The starting design was a 91-residue helical minibinder directed at a DUF1841 family protein from Pseudomonadaceae.

Target sequence: MQEHDERDEDEGFAEAALIQAIENQLESGDPATAQAVYNKLTLVGHEREDTLRLMALVLAWEIRQMMREQRPFDRERYEQALRALPELPEDDDKSDLAEMPDQ

Starting design: PSEKEIKEIRLSKSMDRFLKELAKLLKVVGGETEEADRLLKKAKKAKTPKEKIEAAIEIIELMQEYAFPESIQQILKKFKKKLKKILKEVN

Predicted starting complex, target first:
């Protein structure tokens, strides 16, 4: 039970990479919406790390849509989902329906 | 075991973890294409740190071909530069 403590601490590499991508957006100011959403969430009381995690979830969501639909990254859809935070975009059974799993 | 052997074992374990996390990143971003799966299987067969680093670079180069936003491309560039530096040190 205690033998995988180091792997548990490293389980966030994918999350850390996506959080770093959010930090890159904030540093560059592109998109400007990222900084605006970060400021709004922190001003209403969300901690920095929670805010970055929420934004990373939105980024991952849009990239998954991009990959599933084989379309370019949809900047406007991404920014709209950011503005809706802390409400997360729905990633329900639409991907399963698109793949037509054995239902 | 020698200091060199200990460093090589630590590097190999670190690369195993990196490759597993790279596979997780591919899954999270929906990037598990047929080519990505092929490269991941090749990476699982890698036995030396050099082979594991080379396999990781190949996966990152494939991911760079995806239309990810610039903020992700910057991260992929940093990963690749770091891996190439380590690769030179293990030669």
């Amino acid at each position: 039970m205690q033998e995988h403590d180091e792997r548990d601490e490293d389980e966030g590499f994918a999350e850390a990479a996506l959080i770093q991508a959010i930090e890159n957006q904030l540093e560059s100011g592109d998109p400007a919406t990222a900084q605006a959403v970060y400021n709004k969430l922190t001003l209403v009381g969300h901690e920095r790390e929670d805010t970055l995690r929420l934004m990373a979830l939105v980024l991952a969501w849009e990239i998954r849509q991009m990959m599933r639909e084989q379309r370019p990254f949809d900047r406007e859809r991404y920014e709209q989902a950011l503005r809706a935070l802390p409400e997360l975009p729905e990633d329900d059974d639409k991907s399963d329906l698109a793949e037509m799993p054995d239902q | 075991p020698s200091e060199k052997e200990i460093k090589e074992i630590r590097l190999s374990k670190s690369m195993d973890r990196f490759l597993k996390e790279l596979a997780k990143l591919l899954k999270v971003v929906g990037g598990e294409t047929e080519e990505a799966d092929r490269l991941l299987k090749k990476a699982k067969k890698a036995k030396t740190p050099k082979e594991k680093i080379e396999a990781a670079i190949e996966i990152i180069e494939l991911m760079q071909e995806y239309a990810f936003p610039e903020s992700i491309q910057q991260i992929l560039k940093k990963f690749k530069k770091k891996l190439k530096k380590i690769l030179k040190e293990v030669n």

All structures and outcomes were computed rather than measured, so each statement about binding is a prediction from a modeled interface.

The binder met the target through helix 1, helix 4 and the loop preceding helix 4. On helix 1, F18, E21 and L22 gathered around target F13, R17 formed a salt bridge with target D10, and L25 lay against target A14 and A17. Binder V29, Y66, F68, P69 and I72 covered a hydrophobic patch made of target L59, I63, M66, M67 and F73. Along helix 4, S71 and Q74 hydrogen-bonded to target N24, I75 rested on target A17, Q20 and A21, and F79 reached target F13. Each candidate was made from the current lead, initially this design, and compared with it. All replacements were in the binder.

## Candidate 1

I75→S, in helix 4, was strongly disfavored by the calculation. Isoleucine had covered target A17, Q20 and A21, whereas the serine variant could not be placed reliably. A small polar side chain probably offered too little to this alanine-rich surface.

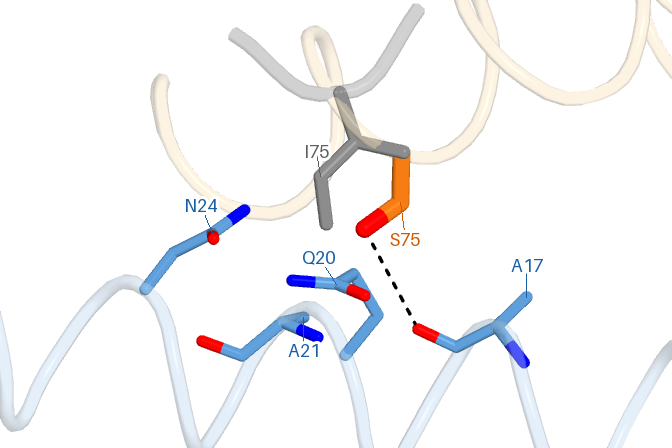
I75→S near target A17, Q20, A21 and N24, with the old side chain in gray, the new one in orange and target residues in blue. Here and below, any dashes link polar atoms that lie close in one sampled model; the text counts only contacts that most of the models share.

## Candidate 2

I75→V was expected to enhance affinity greatly, and the variant became the current lead. Valine touched the same target residues as isoleucine, A17, Q20 and A21, so the contacts alone did not explain the gain. Still branched and nonpolar but one carbon smaller, it may have fitted more easily between the helices.

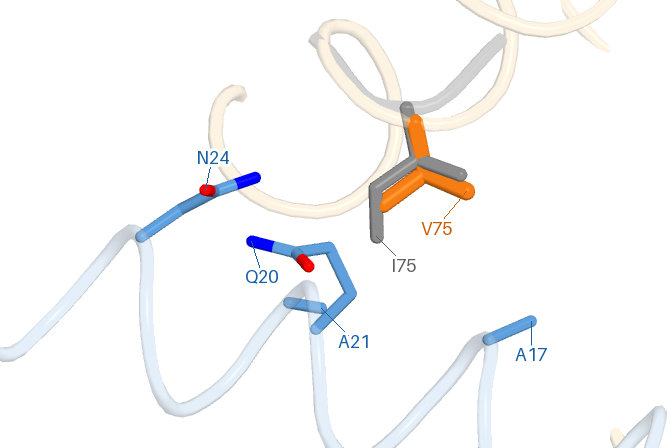
I75→V with target A17, Q20, A21 and N24.

## Candidate 3

The calculation strongly disfavored I72→A, one turn earlier in helix 4. Isoleucine had bridged target A21, L59 and I63, and with alanine no dependable binding arrangement emerged. A lone methyl group probably left this hydrophobic space underfilled.

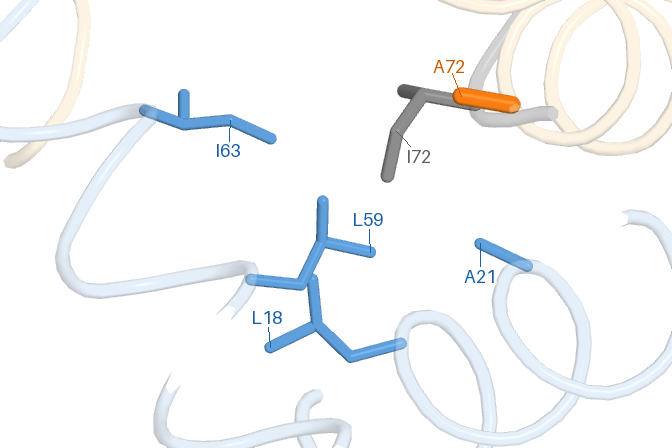
I72→A, superimposed on the current lead's pose, with target L18, A21, L59 and I63.

## Candidate 4

In helix 1, F18→W was expected to reduce affinity sharply. The phenylalanine had lain against target F13, but the tryptophan variant's position on the target was uncertain. Although also aromatic, the larger indole may not have fitted among the side chains surrounding that target ring.

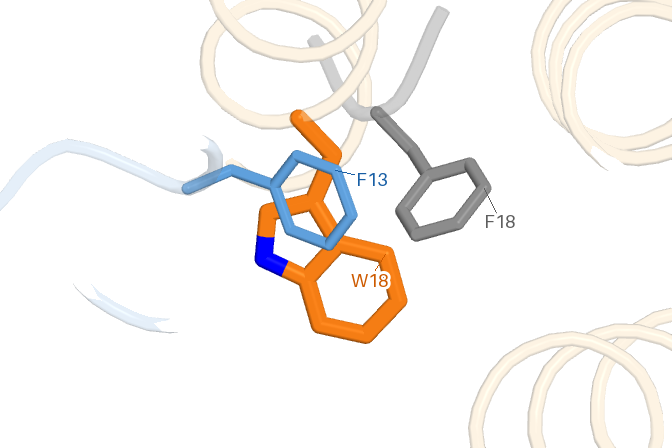
F18→W beside target F13.

## Candidate 5

A67→W, in the loop before helix 4, was heavily disfavored. Alanine had only grazed target M66 and F73, and the variant gave no trustworthy complex. The added bulk may have disturbed the loop, though the contacts established no cause.

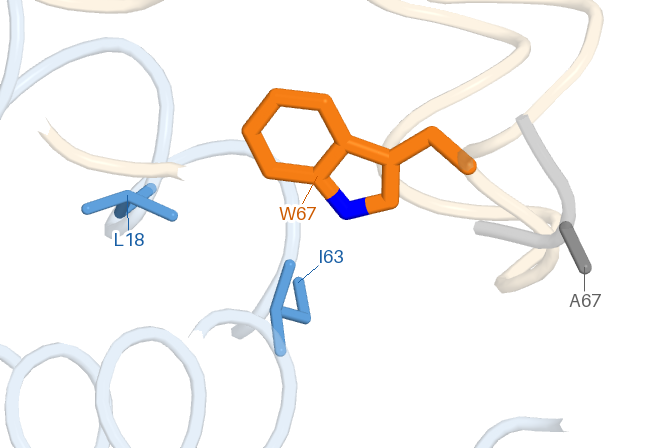
A67→W, overlaid on the current lead's pose, with target L18 and I63.

## Candidate 6

F68→L, in the same loop, was expected to reduce affinity substantially. Phenylalanine had covered target I63, M66 and M67, while leucine merely brushed the first two. Binder P69 also lost target I63, and binder L25 lost target A14 and A17, although binder E21 gained a hydrogen bond to the target A14 backbone. The patch appeared to need the ring's breadth as well as its hydrophobicity.

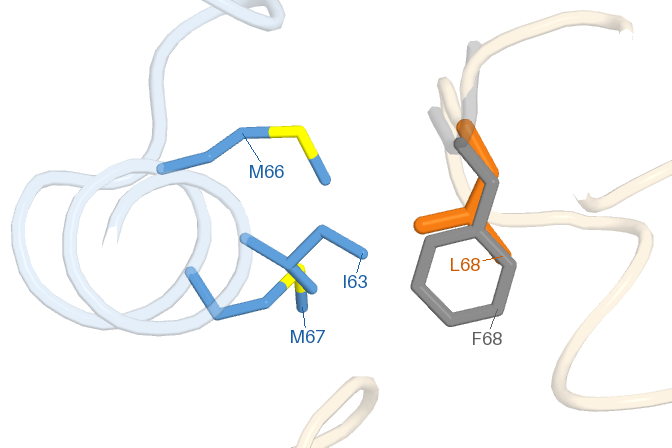
F68→L with target I63, M66 and M67.

## Candidate 7

E21→D, in helix 1, was strongly disfavored by the calculation. Glutamate had rested against target F13 and D10, despite sharing the latter's charge, and the aspartate variant could not be positioned with confidence. Because the charge was unchanged, shorter reach or aspartate's lower helix propensity was a plausible cause.

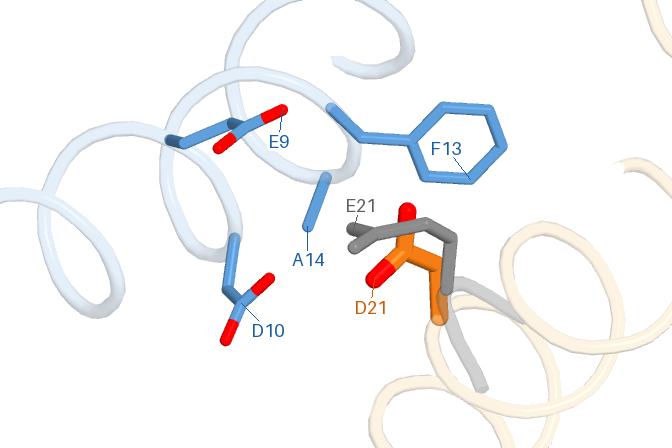
E21→D, superimposed on the current lead's pose, with target E9, D10, F13 and A14.

## Candidate 8

Together, K20→R/Q74→R were expected to reduce affinity greatly. In helix 1, K20 had formed a salt bridge with target D10, but arginine found no lasting partner. In helix 4, R74 still touched target N24 but lacked glutamine's hydrogen bond. The binder shifted, bringing its L25, V28 and V29 onto target M67 while helix 1 gave up packing against target F13, A14 and A17. The lost polar interactions may have held it in register, but neither replacement was tested alone.

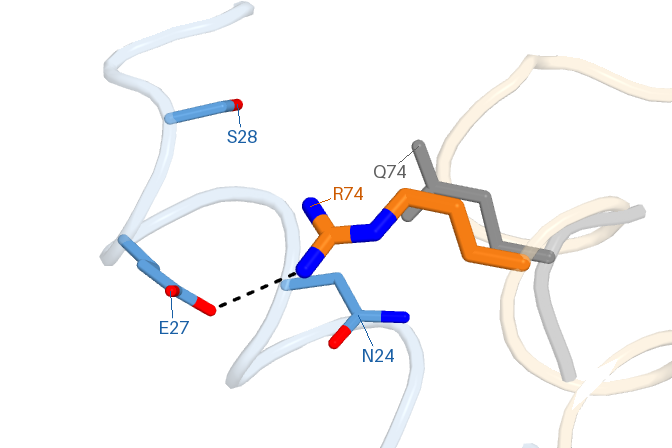
Q74→R with target N24, E27 and S28.

## Candidate 9

The calculation heavily disfavored K27→E, late in helix 1. Lysine had made only glancing contact with target R64, yet the variant had no reliable placement. That contact did not explain the result, though added negative charge may have suited this acidic target poorly.

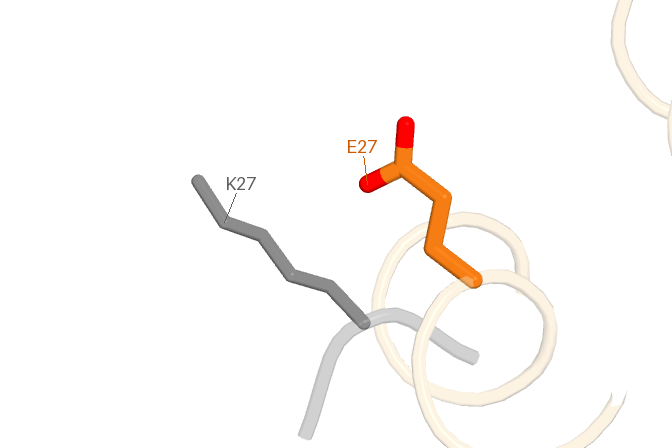
K27→E, with no target residue near enough to be drawn.

## Candidate 10

K24→R/G31→L was favored, and both replacements were carried forward. In helix 1, lysine had skimmed target D10 and A14, whereas arginine settled against A14. In the following loop, leucine packed against target M67, which glycine had scarcely reached. Binder E21 gained a hydrogen bond to the target A14 backbone, and binder L25 lost target A17. Fuller packing at either position could have accounted for the gain.

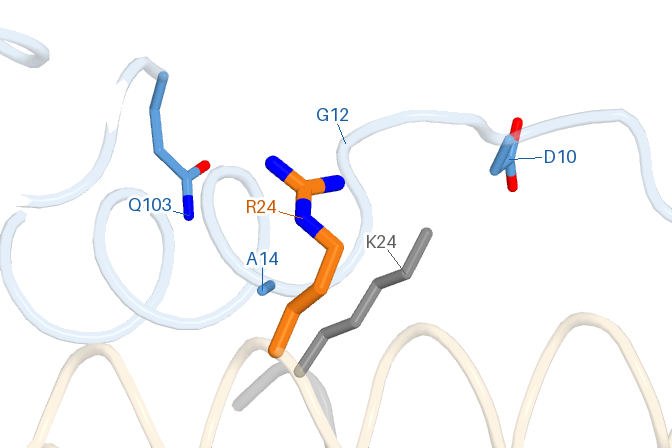
K24→R with target D10, G12, A14 and Q103.

## Candidate 11

P69→Y, just before helix 4, was expected to reduce affinity markedly. Proline had sat on target I63 and F73. Tyrosine kept target F73 but left I63, reaching instead to target P31, R75 and Y78. Meanwhile binder F68 lost target M67, and binder I72 lost target A21. The compact, rigid proline probably kept its neighbors seated, a role for which the new contacts did not compensate.

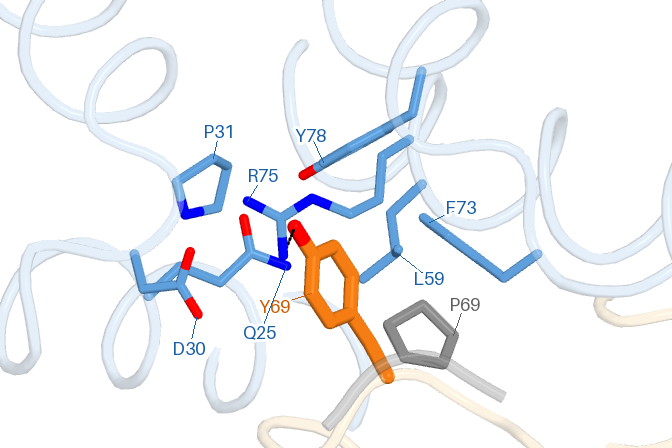
P69→Y with nearby target residues, including P31, F73, R75 and Y78.

## Candidate 12

R24→T/A67→W was disfavored by the calculation. Threonine hardly reached target A14, where arginine had packed, and tryptophan, like alanine, only grazed target M66 and F73. Binder L25 regained target A17, but binder E21 lost its hydrogen bonds to the backbone of target F13 and A14. This was consistent with a role for a long side chain at position 24, but A67→W had been disfavored alone in an earlier lead and could also have been responsible.

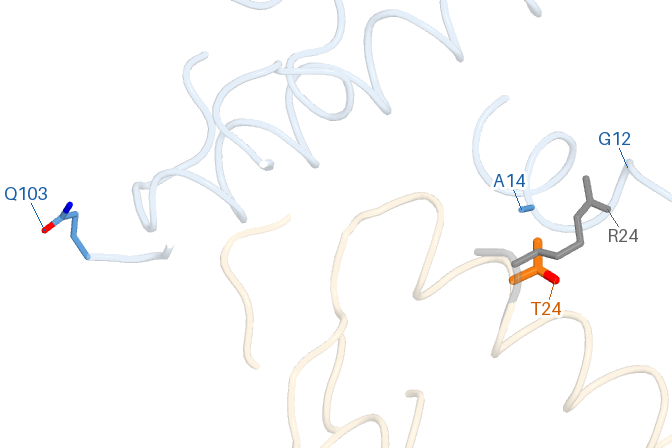
R24→T with target G12, A14 and Q103.

## Candidate 13

The pair R17→W/L31→M was expected to reduce affinity. In helix 1, arginine's marginal contact with target E9 gave way to a tryptophan with no persistent partner, while methionine lay against target M67 as leucine had. Removing a positive charge near the target's acidic loop may have mattered, but the contacts changed too little to assign a cause.

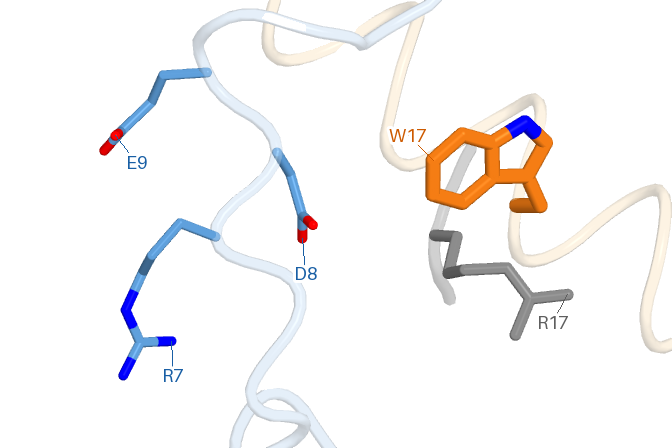
R17→W with target R7, D8 and E9.

## Candidate 14

The calculation favored I72→L, which entered the current lead. Isoleucine had touched target A21, L59 and I63, whereas leucine retained only A21, and binder L25 recovered target A17. These contacts did not readily explain the gain. Leucine preserved the nonpolar volume that alanine had lacked, and its different branching or higher helix propensity may have helped.

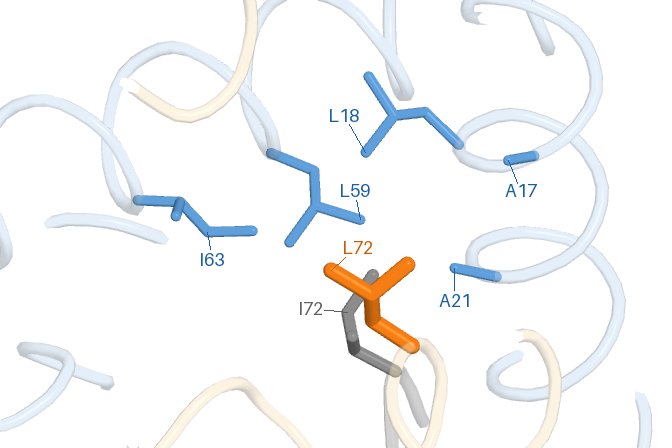
I72→L with target A17, L18, A21, L59 and I63.

## Candidate 15

V75→I, which restored the starting residue, was expected to reduce affinity. Both side chains met target A17, Q20 and A21, but with isoleucine, binder L25 and F79 lost target A17, and binder L72 lost target A21. The extra carbon may have propped the helices apart, in keeping with the earlier preference for valine.

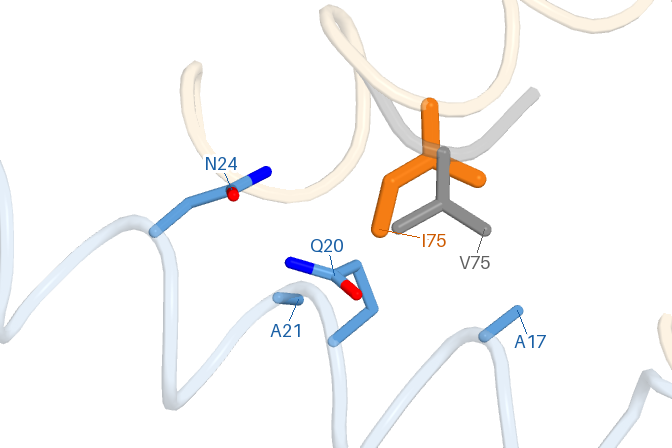
V75→I with target A17, Q20, A21 and N24.

## Candidate 16

E32→K/L72→E was strongly disfavored. Loop position 32 made no sustained target contact with either side chain. At position 72, leucine's packing against target A21 gave way to faint contacts with target A17, L18, A21 and L59, and binder L25 lost target A17. The cost of burying a carboxylate among nonpolar residues was the likelier explanation, although the replacements were not separated.

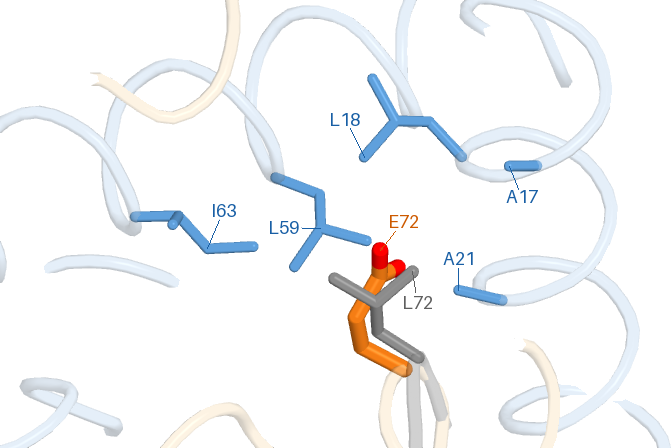
L72→E with target A17, L18, A21, L59 and I63.

## Candidate 17

F79→R, in helix 4, was expected to enhance affinity and was retained. In the current lead, phenylalanine had rested on target A17. Arginine instead formed a salt bridge with target D10 and lay against target F13. Binder S14 gained a hydrogen bond to target D10, and binder L72 picked up target A17 as binder L25 lost it. A long aliphatic stem with a charged tip appeared to suit this boundary between hydrophobic and acidic surfaces.

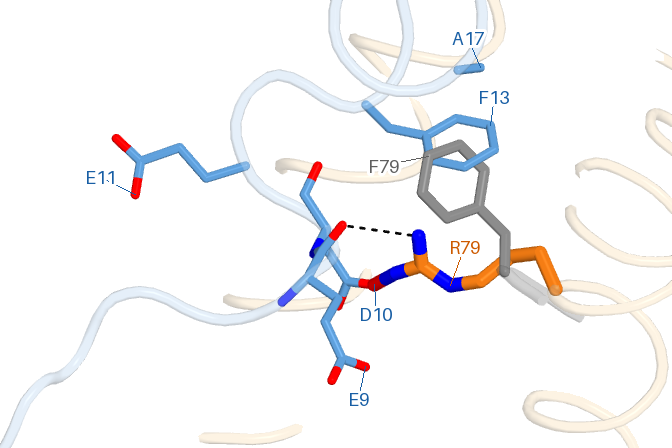
F79→R with target E9, D10, E11, F13 and A17.

## Candidate 18

K82→E, farther along helix 4, left predicted affinity essentially unchanged and was not carried forward. Lysine had only brushed target E9, and glutamate had no regular target contact. The position was probably too peripheral for its charge to matter much.

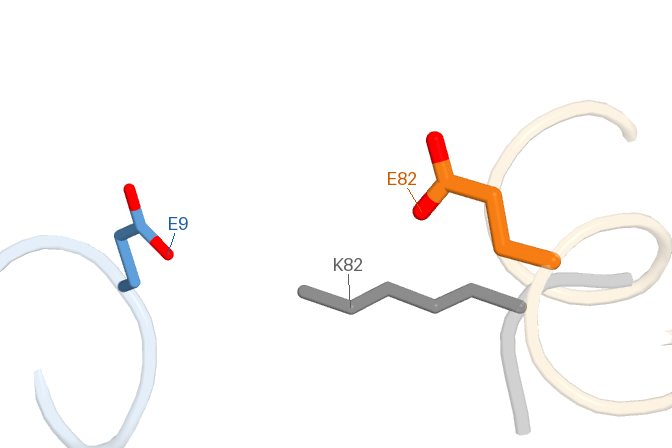
K82→E near target E9.

## The final design and the target's preferences

The best design overall was candidate 17, which carried K24→R/G31→L/I72→L/I75→V/F79→R and was strongly favored over the start, with a confidently predicted interface.

Final design: PSEKEIKEIRLSKSMDRFLKELARLLKVVGLETEEADRLLKKAKKAKTPKEKIEAAIEIIELMQEYAFPESLQQVLKKRKKKLKKILKEVN

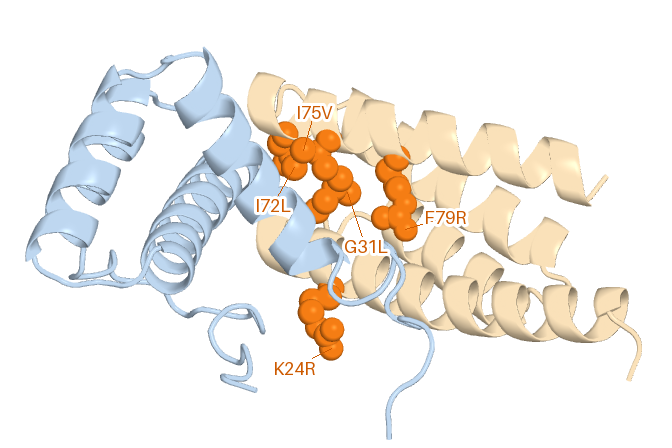
The final complex, with the target in pale blue, the binder in pale orange and side chains that differ from the start as orange spheres.

Against the target helix bearing A17, Q20 and A21, the predictions favored closely sized nonpolar side chains: valine at binder position 75 and leucine at 72. Isoleucine was less suitable at both, and serine at 75 or alanine at 72 much less so. Over target I63, M66, M67 and F73, they favored a broad phenylalanine at binder position 68 and a compact proline at 69. Nearby, binder S71 kept its hydrogen bonds to target N24 and Q25, although it was never varied.

Around target F13 and the adjacent acidic loop, the preferred binder residues were phenylalanine at 18, glutamate at 21 to reach the target backbone, and arginine at 79 to pair with target D10. Binder R24 and L31 were favored as a pair. In the final model, the arginine lay against target A14 and formed a salt bridge with target D96, while the leucine covered target M67.

The predictions argued against tryptophan at binder position 18 or 67, leucine at 68, tyrosine at 69, aspartate at 21 and glutamate at 27. With less certainty, since the evidence came from paired replacements, they also argued against burying a charge at 72 or giving up the polar contacts made by binder K20 and Q74.